The target is a short-chain dehydrogenase from a Rhodospirillaceae bacterium, a member of a large enzyme family that uses nicotinamide cofactors. The binder is a 70-residue minibinder. Everything below, structures and outcomes alike, is a likely but unverified prediction from a structural model, not a measurement.

Target sequence: MDDRVLVTGGSRNIGRGICERLQSDGIQVIQLDCLKPENPDSAEFIEVDLSDRVATSKVLSEITSNYLITRVVNNVGISVVAKVEEASLDDFDRVLRLNTEVALQCVQALVPQMKEVGFGRIVNIASRAIVGIPELSVYAASKSAVVGLMKTWAMELAGYGITSNAVAPGPIDTDMLRGAYTPEVYDQTRLGVPVGRFGNPADIANAVSFLLDERSSFVNGQVLHVCGGMSIGRAG

Starting binder sequence: MSRNFTPEETAALGEEALRVLGERGLTFVLMADPDPPSHAFVFEIFDAEGRRVAILTASALHEELERLKR

The predicted pose of the binder on its target:
Amino acid sequence: MDDRVLVTGGSRNIGRGICERLQSDGIQVIQLDCLKPENPDSAEFIEVDLSDRVATSKVLSEITSNYLITRVVNNVGISVVAKVEEASLDDFDRVLRLNTEVALQCVQALVPQMKEVGFGRIVNIASRAIVGIPELSVYAASKSAVVGLMKTWAMELAGYGITSNAVAPGPIDTDMLRGAYTPEVYDQTRLGVPVGRFGNPADIANAVSFLLDERSSFVNGQVLHVCGGMSIGRAG
Amino acid sequence: MSRNFTPEETAALGEEALRVLGERGLTFVLMADPDPPSHAFVFEIFDAEGRRVAILTASALHEELERLKR
Repeated sequence: MDDRVLVTGGSRNIGRGICERLQSDGIQVIQLDCLKPENPDSAEFIEVDLSDRVATSKVLSEITSNYLITRVVNNVGISVVAKVEEASLDDFDRVLRLNTEVALQCVQALVPQMKEVGFGRIVNIASRAIVGIPELSVYAASKSAVVGLMKTWAMELAGYGITSNAVAPGPIDTDMLRGAYTPEVYDQTRLGVPVGRFGNPADIANAVSFLLDERSSFVNGQVLHVCGGMSIGRAG
Repeated sequence: MSRNFTPEETAALGEEALRVLGERGLTFVLMADPDPPSHAFVFEIFDAEGRRVAILTASALHEELERLKR
């Protein structure tokens, strides 16, 4: 029975790049998203509203009954922008559900199989928002919680051959970001990245593939910044 | 008002930021966080020595540029 990797938010951009890289490596992938993938040859797609706990639980039960899944990439997420006095408590619930609780729910469903086989890989997509960005109270809280979960899992599950890590992307050239550029802004932004270019989804997928590899067993509890140098050397 | 900016609004903002921040010796890197579909546009701003002096959403940067133009 072939092992499969579970990816959340796999239809677009970074999630799509992760799915494509794993498929090109001969790895079978199941991805969960509310958006249909653009490529008909993409990874096995299960349409589900991940904000719905019950719908998510049903899908997780079904896939774990039918497949062996020992690796998960928690990539789905949303952000909301509001000054602290205007932040919606409904948005707090929604963002925490999607960014944080979904990751916990997926890991809860998969850990029994990981423990039984003595192997597992948990990779979370982190964020730089945890350093404090004005107007991102809700988003930063959700991503800080993910880091706490990641480190707890790294410690708690280590004895079972399970690792838990995170990838923190820098500026990634995606369809949505391209719409936010003029040529001059594009050049300004590109030249500001130490390696002289934006990343692309494949750059993130390469780091994810490394962390998912069975040979990466000594990498545990780490945040790997995949940012072209954006995260360092800028102290004022 | 704090809000998510569209790509088109962010492009216009970036053009203005190039001018207003550039006059002050500042540069920036624009990114989206998180990856779509629901992301914030974020500007990391640097001084002439390459030190990061601010990280702002598009919304916050818009307000700052309006303030600087007064």

In the modelled complex, the binder's first helix lies against the target's Met176 to Gln188 stretch, with Leu18 on Glu184, Val185 and Gln188. The first strand follows, where Leu30 meets Ala180 and Tyr181. The loop from Asp33 to His39 reaches Ile14, Ile78, Ser79, Tyr139 and Met176. On the second strand, Phe41 covers Leu177 and Ala180, while Glu44 forms a salt bridge with Arg128. At the far edge, binder Thr57 and Glu63 meet Glu135 and Lys83. Each round below is compared with the parent sequence, the best design so far.

## Round 1: alanine 11 to aspartate, glutamate 44 to arginine

Binder Ala11, in the first helix, rests on the target's Ala180. Glu44, on the second strand, pairs with Arg128 and also touches Met230. Together, the two changes are predicted to make binding much weaker, and the parent sequence stays as it was. The model doesn't settle on a placement for this variant, so there are no new contacts to read. A likely reason is charge: arginine 44 would set a positive group near Arg128, where there had been a negative one. The pair can't be separated here.

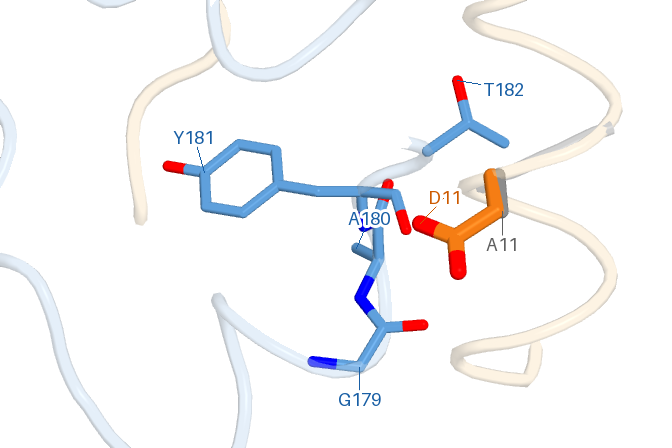
Alanine 11 to aspartate on the binder, old side chain gray and new one orange, with the target's Gly179, Ala180, Tyr181 and Thr182 in blue. Dashes in these pictures mark polar contacts in a single prediction; the text counts only contacts that most of the models share.

## Round 2: arginine 3 to tyrosine, leucine 30 to asparagine

Arg3, near the binder's start, makes only slight contact with Val81. Leu30 sits on the first strand against Ala180 and Tyr181. The double mutant should bind the target less avidly than the parent sequence, by the model's estimate, and it isn't carried forward. Tyr3 finds no lasting contact. Asn30 keeps Tyr181 and gains backbone hydrogen bonds to Tyr181 and Thr189, but loses its packing on Ala180. Elsewhere, Ser2 loses its hydrogen bond to Glu135. Asparagine's polar side chain is probably a poor replacement for leucine beside Ala180.

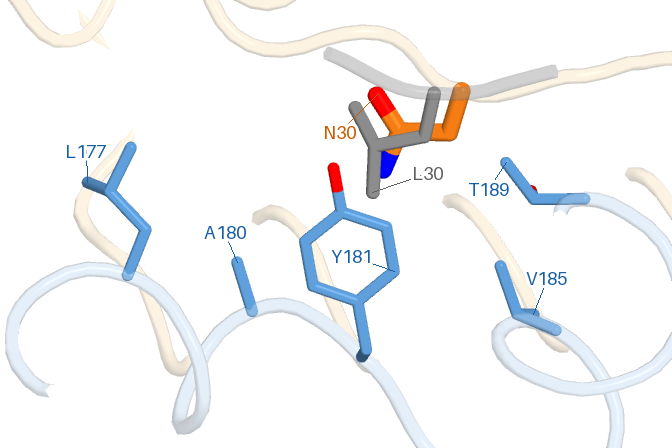
Leucine 30 to asparagine on the binder, near the target's Ala180, Tyr181 and Thr189.

## Round 3: leucine 30 to alanine, proline 34 to valine

Leu30 is tested again in its original setting, against Ala180 and Tyr181. Pro34, in the following loop, touches Ile78, Ser79 and Tyr139. There is reason to expect that this pair of changes makes binding to the target weaker, so the parent sequence stands. Val34 keeps all three of proline's contacts, whereas Ala30 keeps only Tyr181. The smaller alanine side chain may simply cover less of the target, though the changes were made together and the blame can't be assigned with certainty.

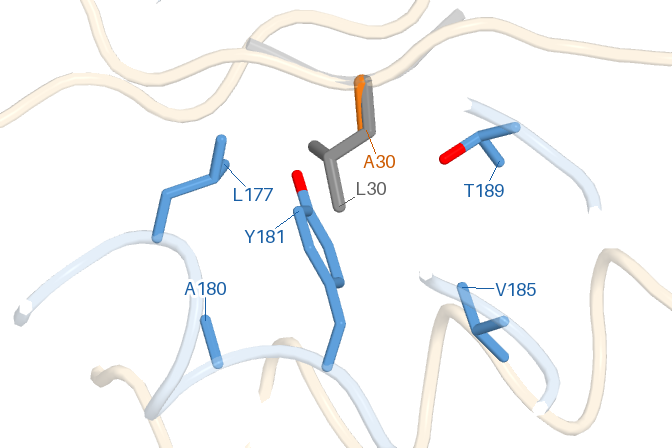
Leucine 30 to alanine on the binder, near the target's Leu177, Ala180 and Tyr181.

## Round 4: methionine 1 to tryptophan, proline 36 to phenylalanine

Met1 has only a faint contact with Glu86. Pro36, in the loop between the first two strands, lies on Met176. The variant carrying both changes binds the target about equally, probably, and the parent sequence is kept. Trp1 makes no steady contact. Phe36 leaves Met176 for Arg12 and Leu35, while Ser38 loses its backbone pairing with Ser79. The new aromatic contacts may be offset by what the loop gives up.

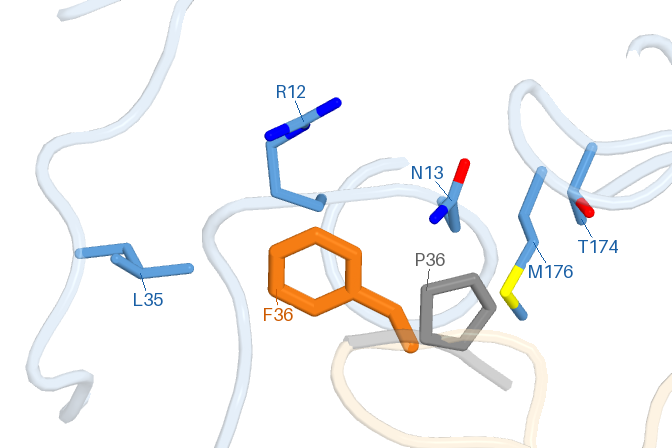
Proline 36 to phenylalanine on the binder, near the target's Arg12, Leu35 and Met176.

## Round 5: aspartate 33 to glutamate, proline 34 to glycine

Asp33 hydrogen-bonds to Ser127 and Tyr139, and also packs against Tyr139. Its neighbor Pro34 covers Ile78, Ser79 and Tyr139. Predicted affinity class for the two changes: improved. Both enter the parent sequence. Glu33 repeats the contacts of Asp33. Gly34 loses the packing but makes a backbone hydrogen bond to Tyr139, and nearby Asp35 gains a backbone pairing with Gly77 and a hydrogen bond to Asn13. Glycine, having no bulky side chain, may let the loop settle closer to the target, but the round doesn't isolate its effect.

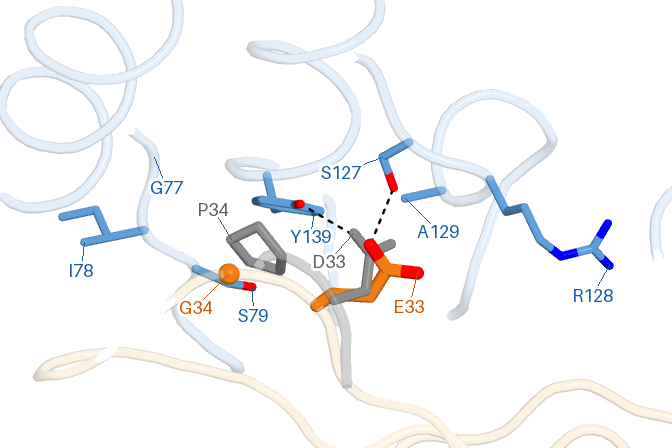
Aspartate 33 to glutamate and proline 34 to glycine on the binder, near the target's Gly77, Ser127 and Tyr139.

## Round 6: glutamate 33 to aspartate, histidine 39 to proline

This round returns position 33 to its original residue while Gly34 stays. Glu33 bonds to Ser127 and Tyr139; His39, later in the same loop, rests on Met176. The effect of the combined changes on binding is predicted to be neutral, and neither is adopted. Asp33 makes the same contacts as Glu33, and Pro39 still lies on Met176. Two acids of like charge seem interchangeable here, unless the proline hides a small difference.

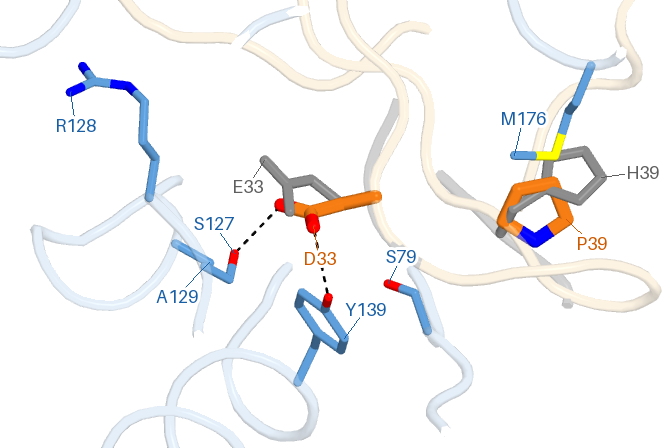
Glutamate 33 to aspartate and histidine 39 to proline on the binder, near the target's Ser127, Tyr139 and Met176.

## Round 7: leucine 18 to glutamine, threonine 27 to valine, histidine 39 to asparagine, glutamate 44 to threonine

In the parent sequence, Leu18 packs against Glu184 and Gln188, Thr27 touches Gln188, His39 covers Met176, and Glu44 holds its salt bridge with Arg128. The four changes together make binding far weaker, according to the model, and all are dropped. No dependable pose emerges, so the new contacts are unknown. Threonine 44 has no charge to offer Arg128, which may contribute, but four simultaneous changes leave the cause open.

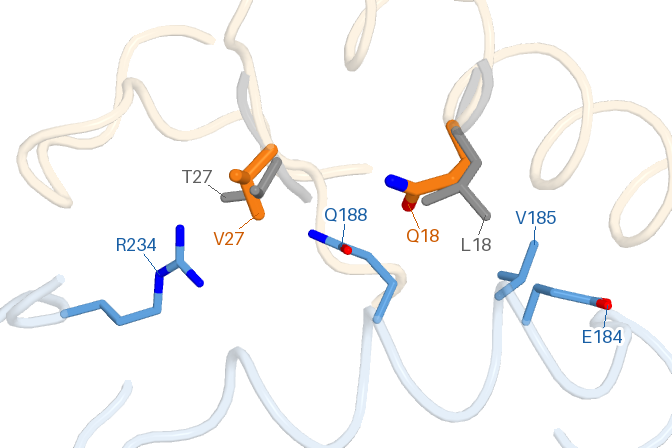
Leucine 18 to glutamine and threonine 27 to valine on the binder, near the target's Glu184, Val185 and Gln188.

## Round 8: asparagine 4 to methionine, phenylalanine 28 to threonine, leucine 30 to threonine, aspartate 35 to proline

The side chain of Asn4 hydrogen-bonds to the backbone of Ser79 and Val81. Phe28 packs on Val185 and Gln188, and Leu30 on Leu177, Ala180, Tyr181 and Thr189. Asp35 bonds to Asn13 and pairs with Gly77 through its backbone. The quadruple mutant should bind the target far less avidly than the parent sequence, which remains in place. Again the model offers no trustworthy pose. Two large nonpolar side chains give way to small polar ones, a plausible source of loss, though the other two changes may matter as much.

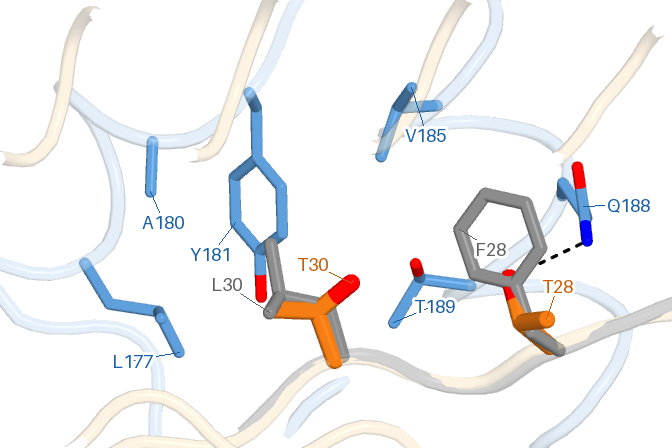
Leucine 30 to threonine and phenylalanine 28 to threonine on the binder, near the target's Ala180, Val185 and Gln188.

## Round 9: proline 36 to serine, histidine 62 to alanine

Pro36 lies on Met176, while His62, in the second helix, has no steady contact with the target. There is reason to expect that the two changes make binding to the target stronger, and both join the parent sequence. Ser36 only grazes Ile78 and Met176, and Ala62 remains clear of the target. The contacts don't explain the gain.

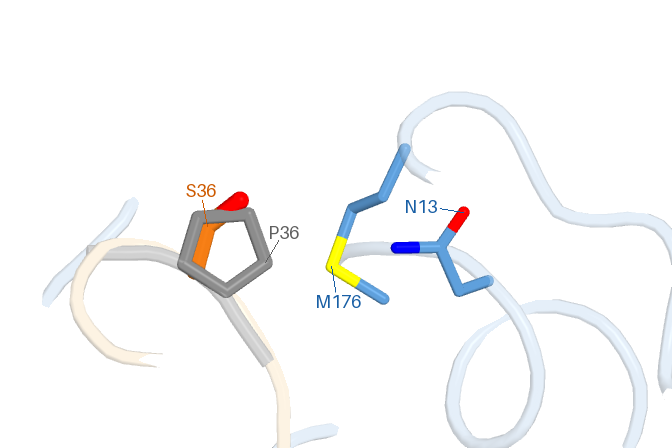
Proline 36 to serine on the binder, near the target's Asn13 and Met176.

## Round 10: leucine 18 to valine, valine 29 to leucine

Leu18 packs on Glu184, Val185 and Gln188. Val29, on the first strand, touches Pro171, Thr189, Gly192 and Met230. The double variant binds the target far worse, probably, and the parent sequence is unchanged. Val18 keeps only Glu184, Leu29 loses Pro171, and Ala11 gives up its backbone pairing with Ala180. Valine is shorter than leucine, which may explain the lost reach at position 18; how much position 29 adds is unclear.

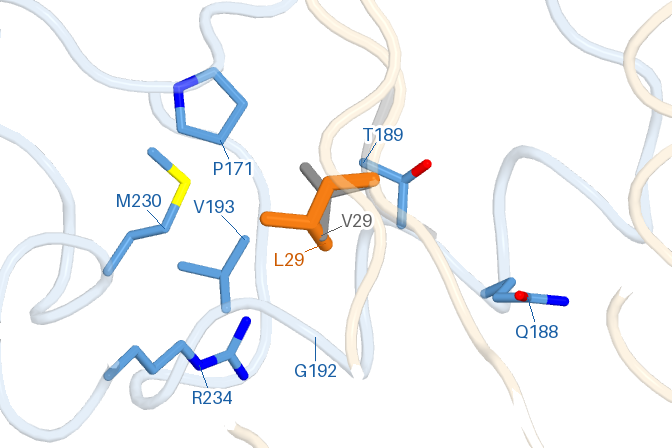
Valine 29 to leucine on the binder, near the target's Pro171, Thr189, Gly192 and Met230.

## Round 11: phenylalanine 28 to tryptophan, valine 42 to phenylalanine

Phe28 packs on Val185 and Gln188 and makes a backbone hydrogen bond to Gln188. Val42, on the second strand, rests on Ile133. Predicted affinity class for the pair: compromised. Neither change is kept. Trp28 holds Val185 and picks up Thr189, but loses both contacts with Gln188, and Leu18 loses Val185. Phe42 still meets Ile133. Tryptophan's extra bulk may be hard to accommodate at position 28.

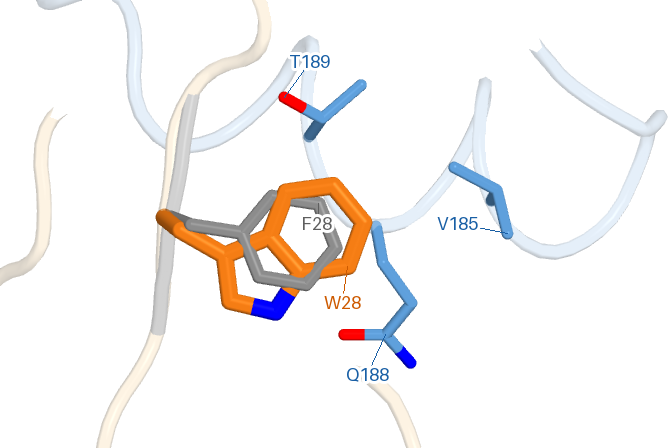
Phenylalanine 28 to tryptophan on the binder, near the target's Val185, Gln188 and Thr189.

## Round 12: methionine 1 to serine, valine 42 to leucine, arginine 52 to alanine, valine 53 to glutamine

Met1 touches Glu86, Val42 packs on Ile133, Arg52 sits near the like-charged Arg128, and Val53 makes no steady contact. The effect of the four changes on binding is predicted to be favorable, and all are carried forward. Leu42 reaches Leu136 as well as Ile133. Ala52 pairs with Arg234 through its backbone, and Ser59 gains a hydrogen bond to Glu135. Neither Ser1 nor Gln53 holds a steady contact. Removing a positive charge near Arg128 probably helps, but its share can't be isolated.

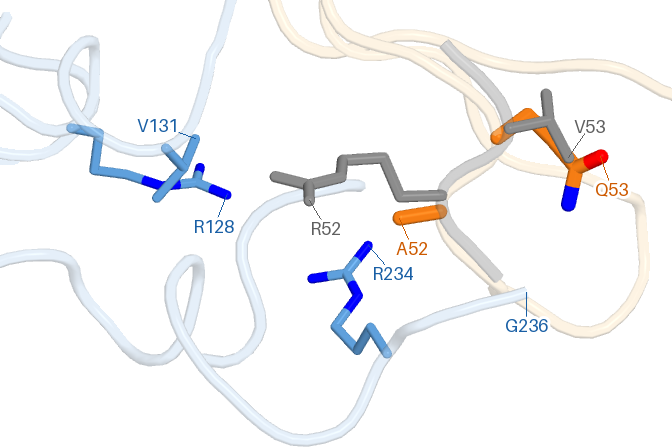
Arginine 52 to alanine and valine 53 to glutamine on the binder, near the target's Arg128 and Arg234.

## Round 13: threonine 10 to methionine, phenylalanine 41 to valine

Thr10, in the first helix, packs on Ala180. Phe41 covers Met176, Leu177 and Ala180. In the model, the two changes make binding far weaker, and the parent sequence holds. Met10 still lies on Ala180, but Val41 has only a marginal contact with Met176. Asn4 also loses its hydrogen bonds to the backbone of Ser79 and Val81. Valine is probably too small to replace phenylalanine's coverage.

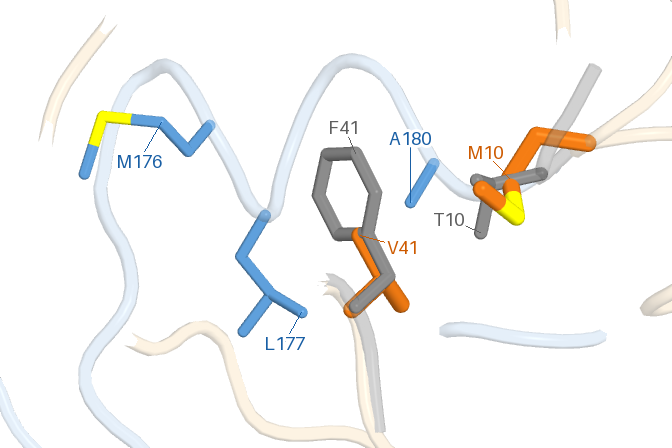
Phenylalanine 41 to valine and threonine 10 to methionine on the binder, near the target's Met176, Leu177 and Ala180.

## Round 14: phenylalanine 41 to valine, glutamate 44 to lysine

Phe41 is again changed from its place over Met176, Leu177 and Ala180, this time alongside Glu44, the partner of Arg128. The double mutant should bind the target far less avidly than the parent sequence, which is retained. Val41 makes no steady contact. Lys44 bonds to the backbone of Met230 but brings a like charge near Arg128, a probable penalty. Asn4 again loses its bonds to Ser79 and Val81.

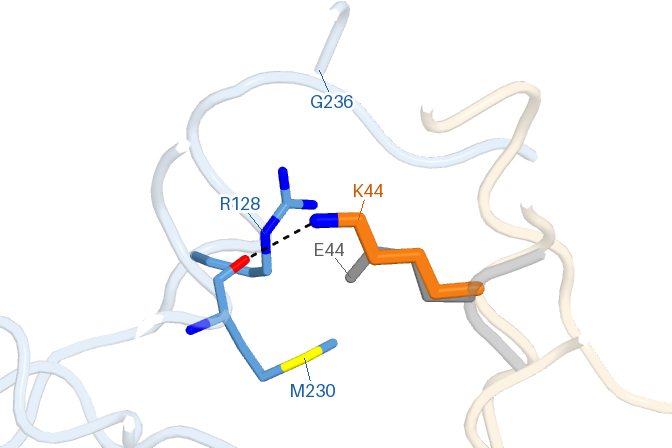
Glutamate 44 to lysine on the binder, near the target's Arg128 and Met230.

## Round 15: glutamate 33 to leucine, histidine 39 to proline

Glu33 bonds to Ser127 and Tyr139 and packs on Tyr139; His39 lies on Met176. There is reason to expect that these changes together make binding to the target stronger, and both are adopted. Leu33 gives up the bond to Ser127, makes a backbone hydrogen bond to Ser79, and packs on Leu136 and Tyr139. Pro39 stays on Met176. Ser38 loses its contacts with Ile78 and Ser79. Leucine's nonpolar side chain probably suits Leu136 better than an acid does.

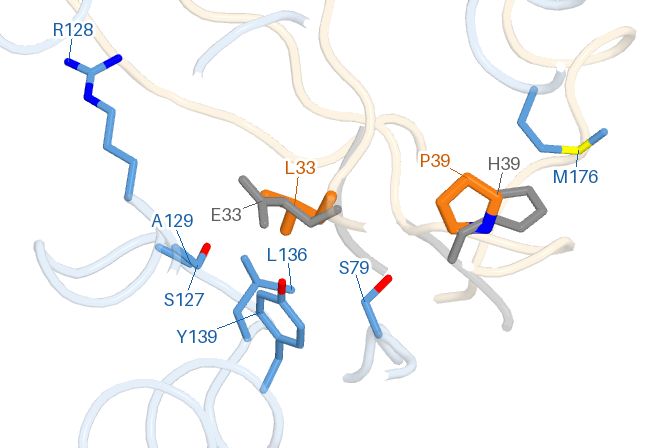
Glutamate 33 to leucine and histidine 39 to proline on the binder, near the target's Ser79, Leu136, Tyr139 and Met176.

## The final design and what this target wants

The variant from round 15 is the best overall, with predicted binding far stronger than that of the starting design.

Final binder sequence: SSRNFTPEETAALGEEALRVLGERGLTFVLMALGDSPSPAFLFEIFDAEGRAQAILTASALAEELERLKR

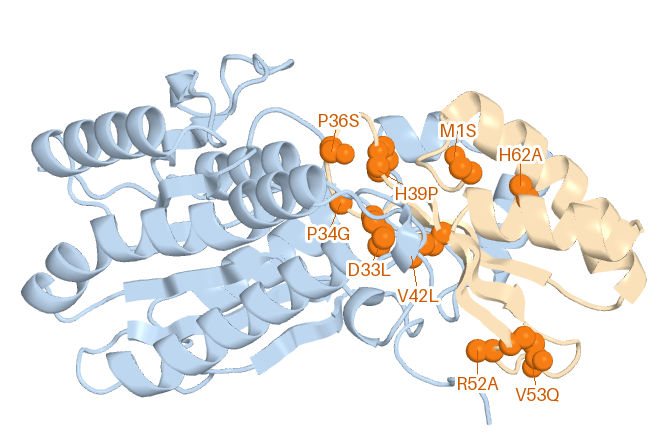
The whole final complex, target pale blue and binder pale orange, with the side chains that differ from the start shown as orange spheres.

The predictions favor a nonpolar core against the target's Met176 to Thr189 stretch. Leucine is the best residue tried at positions 18 and 30, and phenylalanine at 28 and 41. Every replacement tried at these four positions came out worse, whether smaller, more polar or, at 28, bulkier, although always alongside another change.

Position 44 favors a negative charge facing Arg128. Arginine, threonine and lysine each appeared in variants that fell far behind, again never alone. Extra positive charge nearby is best avoided, and the gain in the round that removed Arg52 is consistent with that.

The loop from 33 to 39 is more forgiving. Position 33 accepts either acid, and the best design has leucine there, packed on Leu136 and Tyr139. Glycine at 34 and serine at 36 both arrived in improved combinations, so small residues are reasonable choices, while phenylalanine at 36 brought no gain. Proline at 39 keeps the contact with Met176 and appears in one neutral and one improved pair.

At the edge, the design keeps Asn4 on the backbone of Ser79 and Val81, Thr57 and Ser59 bonded to Glu135, and Glu63 paired with Lys83. Of these, only Asn4 was ever changed, in a combination that fared far worse, so the others are sensible to preserve rather than proven needs.